# Mutating a nanobody against carbon monoxide dehydrogenase subunit G

The target is carbon monoxide dehydrogenase subunit G from Sulfobacillus: MKITETGNFTVSASPDKVLALVKDPDFLGRTLPDSKGYRVTGPDSCTVDMRVGVSHIKGVMPTTLKIQPQESGEPLVIKVGAQGLGSRVDMALQFHFQPSKGGTTIDWTSDASVSGVLASVGAGLLRPLAKRNFDAIVLAIQDAIEAAI

The starting nanobody, numbered sequentially along its chain: DVQLVESGGGLVNPGGSLRLSCAASGRTISRYVVGWFRQAPGKEREFVVAIDAVGSTEDAVSLEGRFTISRDNAKNTVYLQINSLRPEDTAVYYCASVKQGGLFLTSEPDWYDYWGQGTLVTVSS

Predicted complex (target, then binder):
């Protein structure tokens, strides 16, 4: 099953500052809204726990985030992998950072592949849940960047 | 820790309206999902309506849109407007909250971390 989401938001920090924060796996791990236990697992990676509660699927999926190598001017890519509860999620997040008045506009795209038991729930049920989770992530990132300035 | 206190319950006539409040303290709830649930005598607790941190709402289809939720973050309060009240709406109404995140249904009470004590709504028959 394929789920695609897109969005954008604005923060008051410069593009270079935003990029430096988002590329820090410690920042990512502590910023995610459902990270009751995150662990930095390398210079460009961390793991967090994701709560899942839909239909008959209930529990926690360990989730790994891996920041990909990036050249200047290219989008930032974070690969996300989660496995558990009879399911697998593979996701690519892309971020474009553009200067805007007083800060940075972030355009993001999520391309996710969902398989196993979670996929059997269907996109009609999963897509709204994914959107609500991304809304929470956006708000958490905005709060964390404002606190860091 | 979030503390939730419901108010506004009481005795109402069929066809009437009532507005319930859920006042939060301890933390701001601006980043929380807030839901309303109800429990009638002898029945299981059921979902009524929820609102998320960006203002998106979900309501129980069986309630036919008679229940409207709104949020006032400046007052750290969520409201439930109940219209066209019927005797079967008689129940204790609870508000509940959970920090927004994860992949879970807002209609599922097991995911809510904080609960109020409830307020009784009685619709005369």
């Amino acid at each position: 099953m394929k789920i695609t989401e897109t969005g954008n938001f604005t923060v008051s920090a410069s593009p270079d500052k935003v990029l430096a924060l988002v590329k820090d796996p410690d920042f990512l791990g502590r910023t995610l809204p459902d990270s009751k236990g995150y662990r930095v697992t390398g210079p460009d990676s961390c793991t967090v726990d994701m709560r899942v509660g839909v239909s008959h699927i209930k529990g926690v999926m360990p989730t790994t985030l891996k920041i990909q190598p990036q050249e200047s001017g290219e989008p930032l890519v974070i690969k996300v992998g989660a496995q558990g509860l009879g399911s697998r999620v593979d996701m690519a997040l892309q971020f474009h950072f553009q200067p805007s008045k007083g800060g940075t506009t972030i355009d993001w795209t999520s391309d996710a592949s969902v398989s196993g038991v979670l996929a059997s729930v269907g996109a009609g049920l999963l897509r709204p849940l994914a959107k609500r989770n991304f809304d929470a992530i956006v708000l958490a990132i905005q709060d964390a960047i404002e606190a860091a300035i | 820790d979030v503390q939730l206190v419901e108010s506004g319950g009481g005795l109402v006539n069929p066809g009437g309206s009532l507005r319930l409040s859920c006042a939060a303290s301890g933390r701001t709830i601006s980043r929380y999902v807030v839901g309303w649930f109800r429990q009638a005598p002898g029945k299981e607790r059921e979902f009524v309506v929820a609102i998320d941190a960006v203002g998106s709402t979900e309501d129980a289809v069986s309630l036919e849109g008679r229940f409207t939720i709104s949020r006032d973050n400046a007052k750290n309060t969520v409201y439930l407007q109940i219209n066209s009240l019927r005797p079967e709406d008689t129940a204790v109404y609870y508000c509940a909250s959970v920090k927004q995140g994860g992949l879970f249904l807002t209609s599922e009470p097991d995911w809510y971390d904080y609960w109020g004590q409830g307020t009784l709504v009685t619709v005369s028959s």

Every structure and binding effect here is computed rather than measured.

## Trial 1: Leu103 to Tyr

Leu103, in the binder's CDR3 loop, rests against target Met50, Val52 and Leu129 and forms backbone hydrogen bonds with Arg51 and Gly53. If it becomes Tyr, does binding suffer?

Yes, predicted binding suffers badly, and no reliable pose emerges. The bulky ring probably fits this hydrophobic patch poorly. The starting design remains the reference, the best so far.

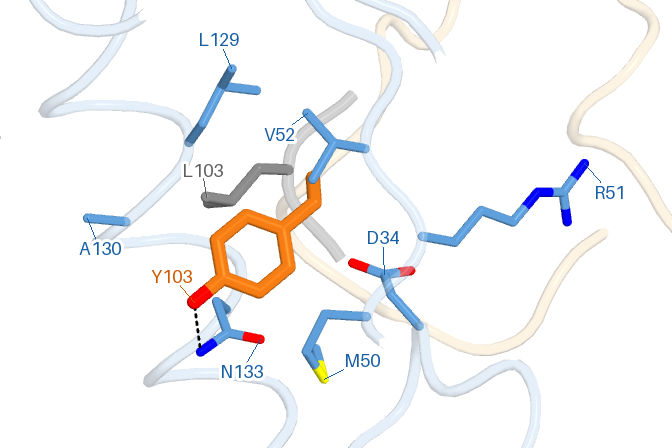
Leu103 to Tyr, with the old side chain gray, the new one orange, and target residues including Met50, Val52 and Leu129 blue. Dashes in these pictures mark polar contacts in a single prediction; some don't hold up in repeat predictions, and the text doesn't count them.

## Trial 2: Phe104 to Leu

Binder Phe104 lies against target Gly53, and its backbone hydrogen-bonds to Arg132. Would you expect Leu to help the binder engage?

Yes, it is predicted to help greatly, and this becomes the reference. Leu104 meets target Arg51 and Val52, while binder Trp111 leaves both and hydrogen-bonds to the backbone of target Gly53. Binder Asp52 gains a salt bridge to target Arg132. The smaller side chain seems to let the loop settle more comfortably.

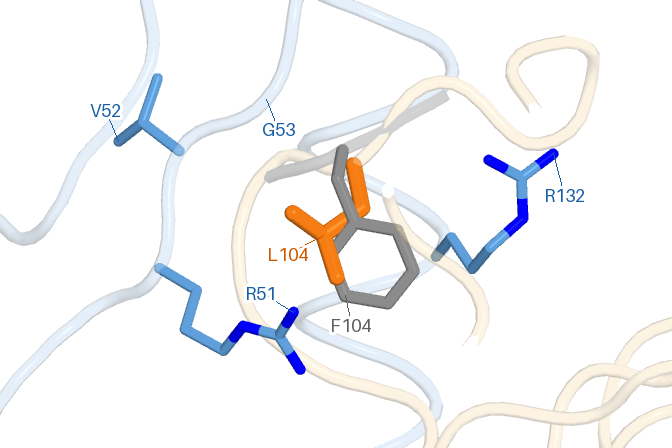
Phe104 to Leu beside target Arg51, Val52, Gly53 and Arg132.

## Trial 3: Leu103 to Ile, Trp111 to Ser

Binder Leu103 touches target Met50 and Leu129, while binder Trp111 covers target Gly53 and Lys58. Are Ile and Ser a help, a hindrance, or neither?

Neither, really: predicted binding is similar, so the reference stays. Ile103 keeps the backbone bonds and trades target Met50 for Val54, and Ser111's backbone bonds to target Arg51. The new contacts may offset those lost.

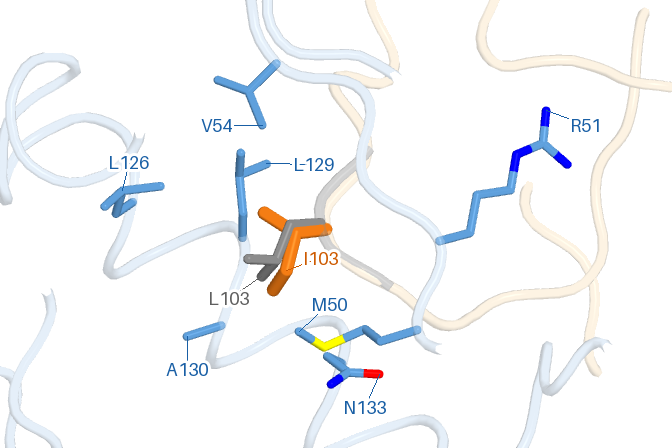
Leu103 to Ile among target Met50, Val54 and Leu129.

## Trial 4: Leu105 to Val, Asp113 to Gln

Binder Leu105 pairs backbones with target Gly53 and touches Leu129, and binder Asp113 forms a salt bridge with target Arg51. If they become Val and Gln, does binding suffer?

No, modelled binding actually improves, and both mutations join the reference. Val105 adds contact with target Val54. Gln113 makes no lasting contact, but target Arg51 now bonds to the backbone of binder Lys99 and Gly101. Removing the bridge may free that arginine, though this trial cannot separate the mutations.

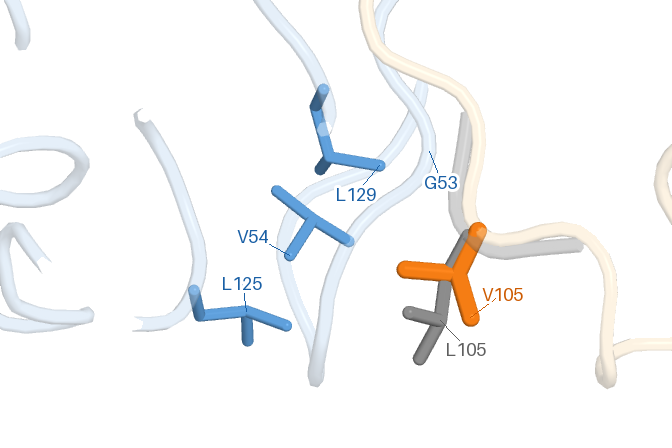
Leu105 to Val near target Gly53, Val54 and Leu129.

## Trial 5: Glu58 to Ala

Glu58, in the binder's CDR2, only grazes target Arg132. Would you expect Ala to help?

No, it is predicted to hinder engagement severely, leaving no dependable pose. So slight a contact does not explain this, although longer-range attraction to the arginine might matter.

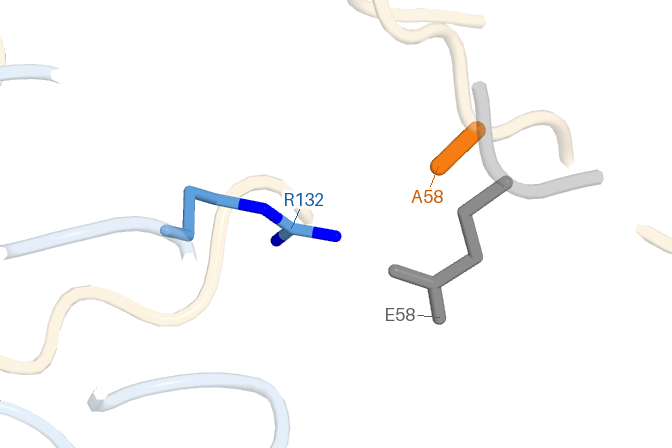
Glu58 to Ala beside target Arg132.

## Trial 6: Gly101 to Thr

The backbone of binder Gly101 hydrogen-bonds to target Arg51. What is the verdict on Thr: help, hindrance or neither?

A major predicted hindrance, with the binder's placement uncertain. The loop may need glycine's small size or its unusual backbone angles.

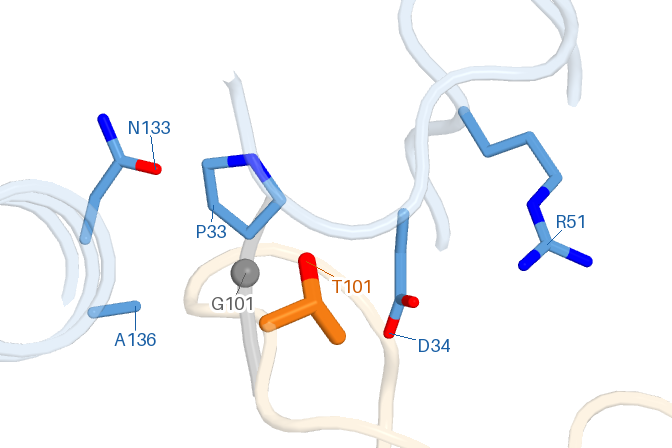
Gly101 to Thr near target Pro33, Asp34 and Arg51.

## Trial 7: Gly101 to Asn, Asp110 to Thr

Binder Gly101 holds target Arg51 through its backbone, and binder Asp110 brushes target Lys58. With Asn and Thr in their places, would binding suffer?

Yes, computed binding drops sharply. Asn101 hydrogen-bonds to target Arg132 instead of Arg51, while Thr110 still skims target Lys58. Losing glycine is a plausible cause, given trial 6, but Thr110 may contribute.

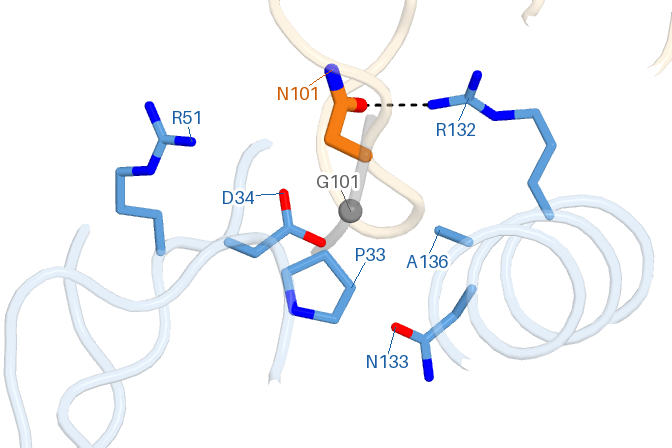
Gly101 to Asn with target Arg51, Arg132 and Asn133.

## Trial 8: Val105 to Ile

Binder Val105 sits against target Val54 and Leu129, its backbone paired with Gly53. Should Ile help the binder engage?

No, predicted engagement is far poorer, and no convincing pose appears. Ile extends valine's stiff, branched shape by one carbon, which may be hard to accommodate beside the paired backbones.

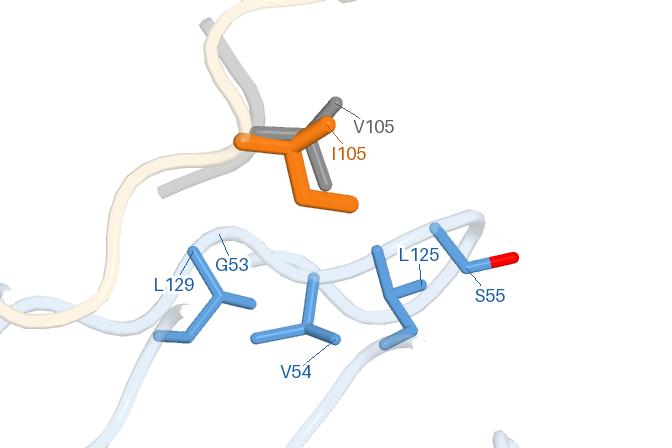
Val105 to Ile next to target Gly53, Val54 and Leu129.

## Trial 9: Val54 to Ser, Gly102 to Pro

The binder's own Val54 leans on target Asp135 and Leu139, and its Gly102 backbone bonds to target Asp34 and Asn133. Do Ser and Pro help, hinder or do neither?

They hinder predicted binding greatly, with no trustworthy pose. Ser offers less hydrophobic surface, and Pro stiffens the loop and removes a backbone hydrogen-bond donor. Either could be responsible.

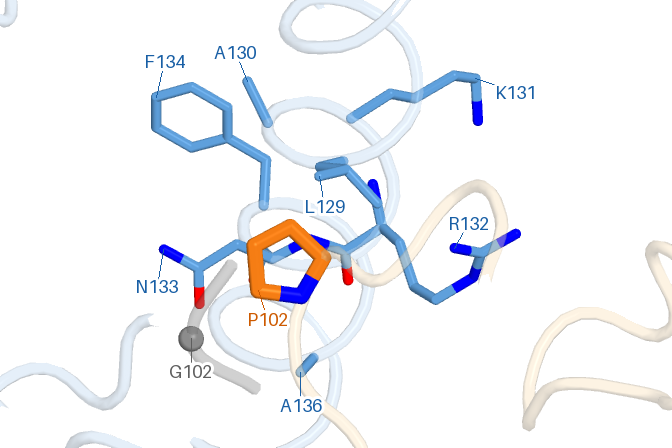
Gly102 to Pro, laid onto the reference pose, near target Arg132, Asn133 and Ala136.

## Trial 10: Gln100 to Ser, Leu104 to Phe

Binder Gln100 lies along target Arg132 and Ala136, bonding to the arginine's backbone, and binder Leu104 contacts target Arg51 and Val52. If they become Ser and Phe, does binding suffer?

Yes, heavily, the prediction says. Ser100 leaves the target helix for Asp34, Phe104 resumes its original contacts, and binder Gly101 loses target Arg51. This apparently undoes trial 2, and the shorter Ser may add to the cost.

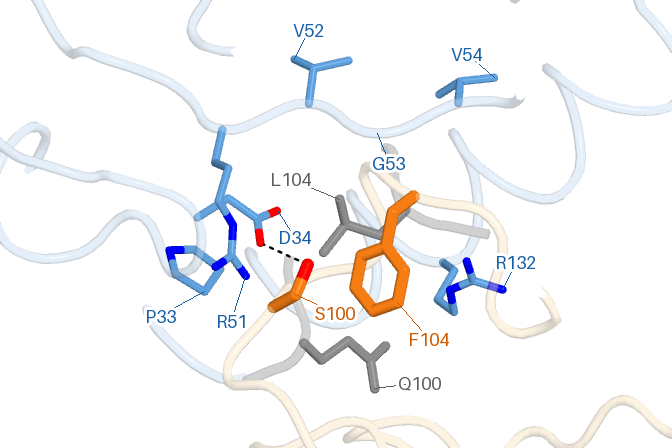
Leu104 to Phe and Gln100 to Ser with target Asp34, Arg51, Gly53 and Arg132.

## Trial 11: Leu104 to Pro

Binder Leu104 nestles against the target strand at Arg51 and Val52. Would you expect Pro to help?

No, modelled binding is far worse, and the pose is unresolved. Proline probably distorts a stretch where both neighbours pair with the target's backbone.

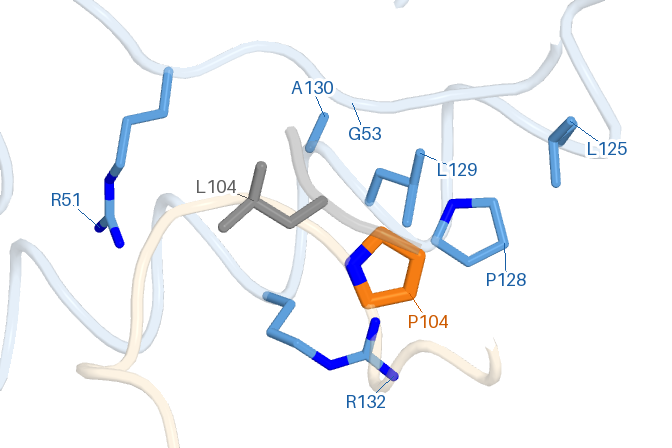
Leu104 to Pro, overlaid on the reference pose, with target Arg51, Gly53 and Leu129.

## Trial 12: Ala53 to Met, Gly101 to His

Binder Ala53 just reaches target Leu139, and binder Gly101 has its backbone bond to target Arg51. Are Met and His a help, a hindrance, or neither?

A large predicted hindrance. Met53 spreads over target Asp135, Ala136 and Leu139, and His101 touches target Pro33 and bonds to Arg51. However, binder Lys99 and Gln100 lose their hydrogen bonds to the target. The added bulk, at either site, may unseat the loop.

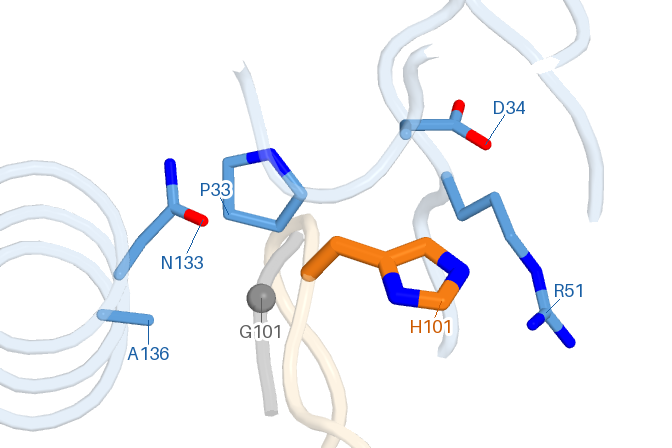
Gly101 to His beside target Pro33, Asp34 and Arg51.

## Trial 13: Leu103 to His

Binder Leu103 tucks against target Met50 and Leu129. If His takes its place, does binding suffer?

Yes, predicted binding falls steeply, without a credible pose. As with Tyr, a flat ring bearing polar atoms seems ill suited to this greasy patch.

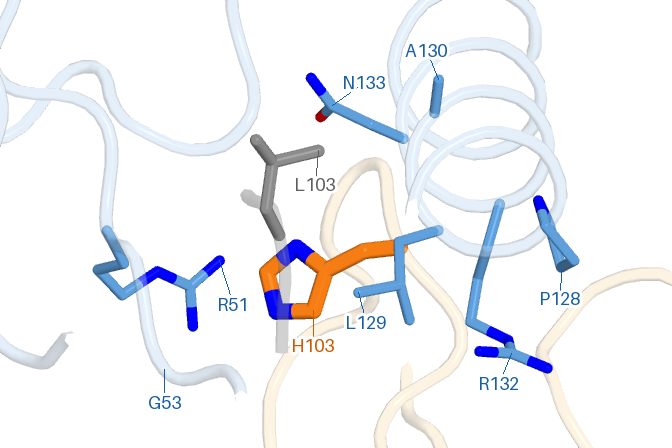
Leu103 to His, placed on the reference pose, near target Arg51, Gly53 and Leu129.

## Trial 14: Arg31 to Asn

Arg31, in the binder's CDR1, touches target Ala140 and forms a salt bridge with Asp143. Would Asn help engagement?

No, it is expected to hinder it badly, and the binder cannot be placed reliably. Short, neutral Asn cannot form that bridge, which likely anchors this edge of the interface.

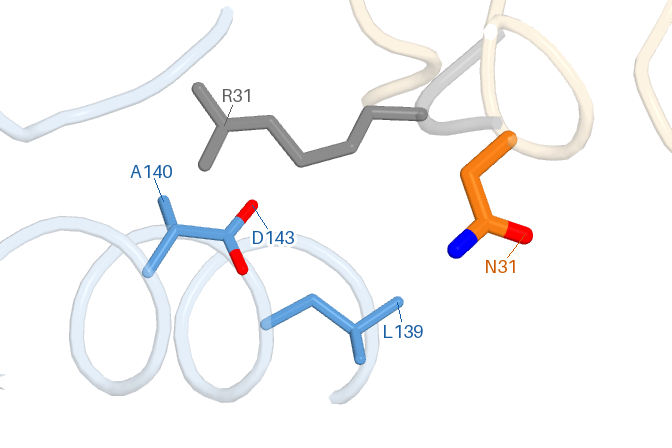
Arg31 to Asn with target Leu139, Ala140 and Asp143.

## Trial 15: Val105 to Leu

Binder Val105 contacts target Val54 and Leu129 and pairs with Gly53. What is the verdict on returning to Leu?

Predicted binding hardly changes, so the reference keeps Val. Leu105 retains the backbone bond but loses the side-chain packing. This suggests that trial 4's gain owes more to Gln113. Leu branches farther from the backbone than Ile, which may explain why it is tolerated.

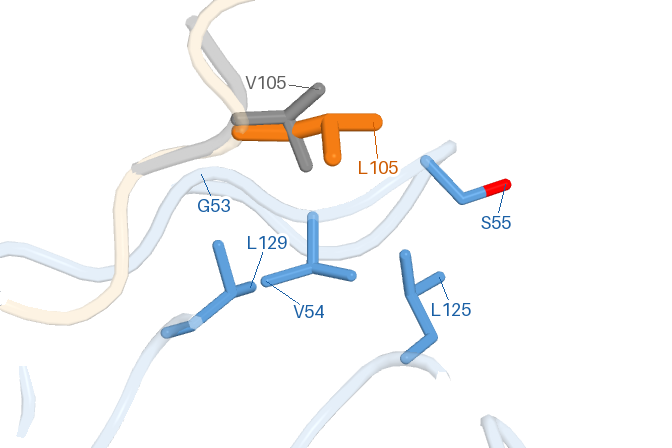
Val105 to Leu beside target Gly53, Val54 and Leu129.

## Trial 16: Leu103 to Phe, Leu104 to Ala

These two binder leucines together cover target Met50, Arg51, Val52 and Leu129. If they become Phe and Ala, does binding suffer?

Yes, computed binding is far worse, with no clear pose. Another ring at 103 may fit poorly, or Ala104 may be too small to cover the strand.

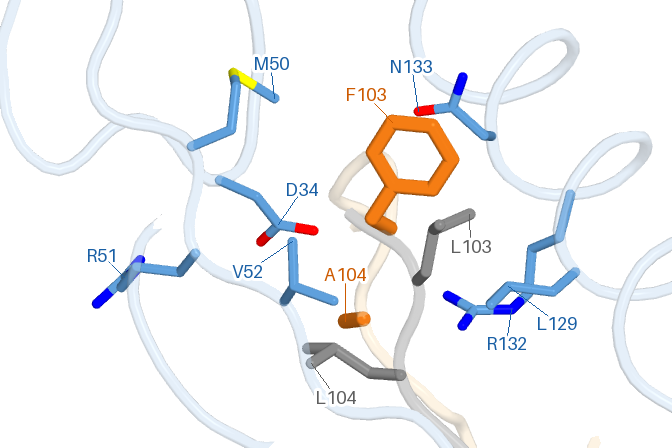
Leu103 to Phe and Leu104 to Ala among target Met50, Arg51, Val52 and Leu129.

## What this target wants

The best design carries Phe104 to Leu, Leu105 to Val and Asp113 to Gln, and is predicted to bind far better than the start: DVQLVESGGGLVNPGGSLRLSCAASGRTISRYVVGWFRQAPGKEREFVVAIDAVGSTEDAVSLEGRFTISRDNAKNTVYLQINSLRPEDTAVYYCASVKQGGLLVTSEPDWYQYWGQGTLVTVSS

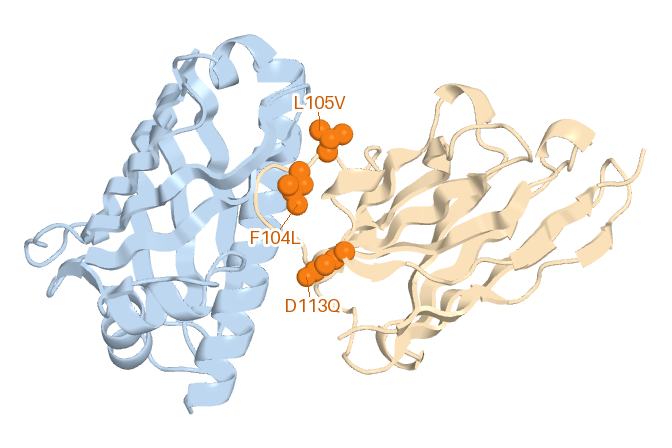
The final complex, with the target pale blue, the binder pale orange and the mutated side chains as orange spheres.

The predictions favor a CDR3 whose backbone, at positions 103 and 105, pairs with the target strand at Arg51 and Gly53. Aliphatic side chains suit this stretch: Leu or possibly Ile at 103, Leu at 104, and Val or Leu at 105. They also favor Gly at 101, perhaps at 102, and probably neutral Gln over Asp at 113.

Along the target helix, they favor keeping binder Arg31 opposite target Asp143 and binder Glu58 near target Arg132. Binder Asp52, Val54 and Gln100 also contact this helix, though none is tested alone.

The changes to avoid, by these predictions, are rings at binder position 103, Phe or Pro at 104, Ile at 105 and added bulk at 101, even when it brings new contacts.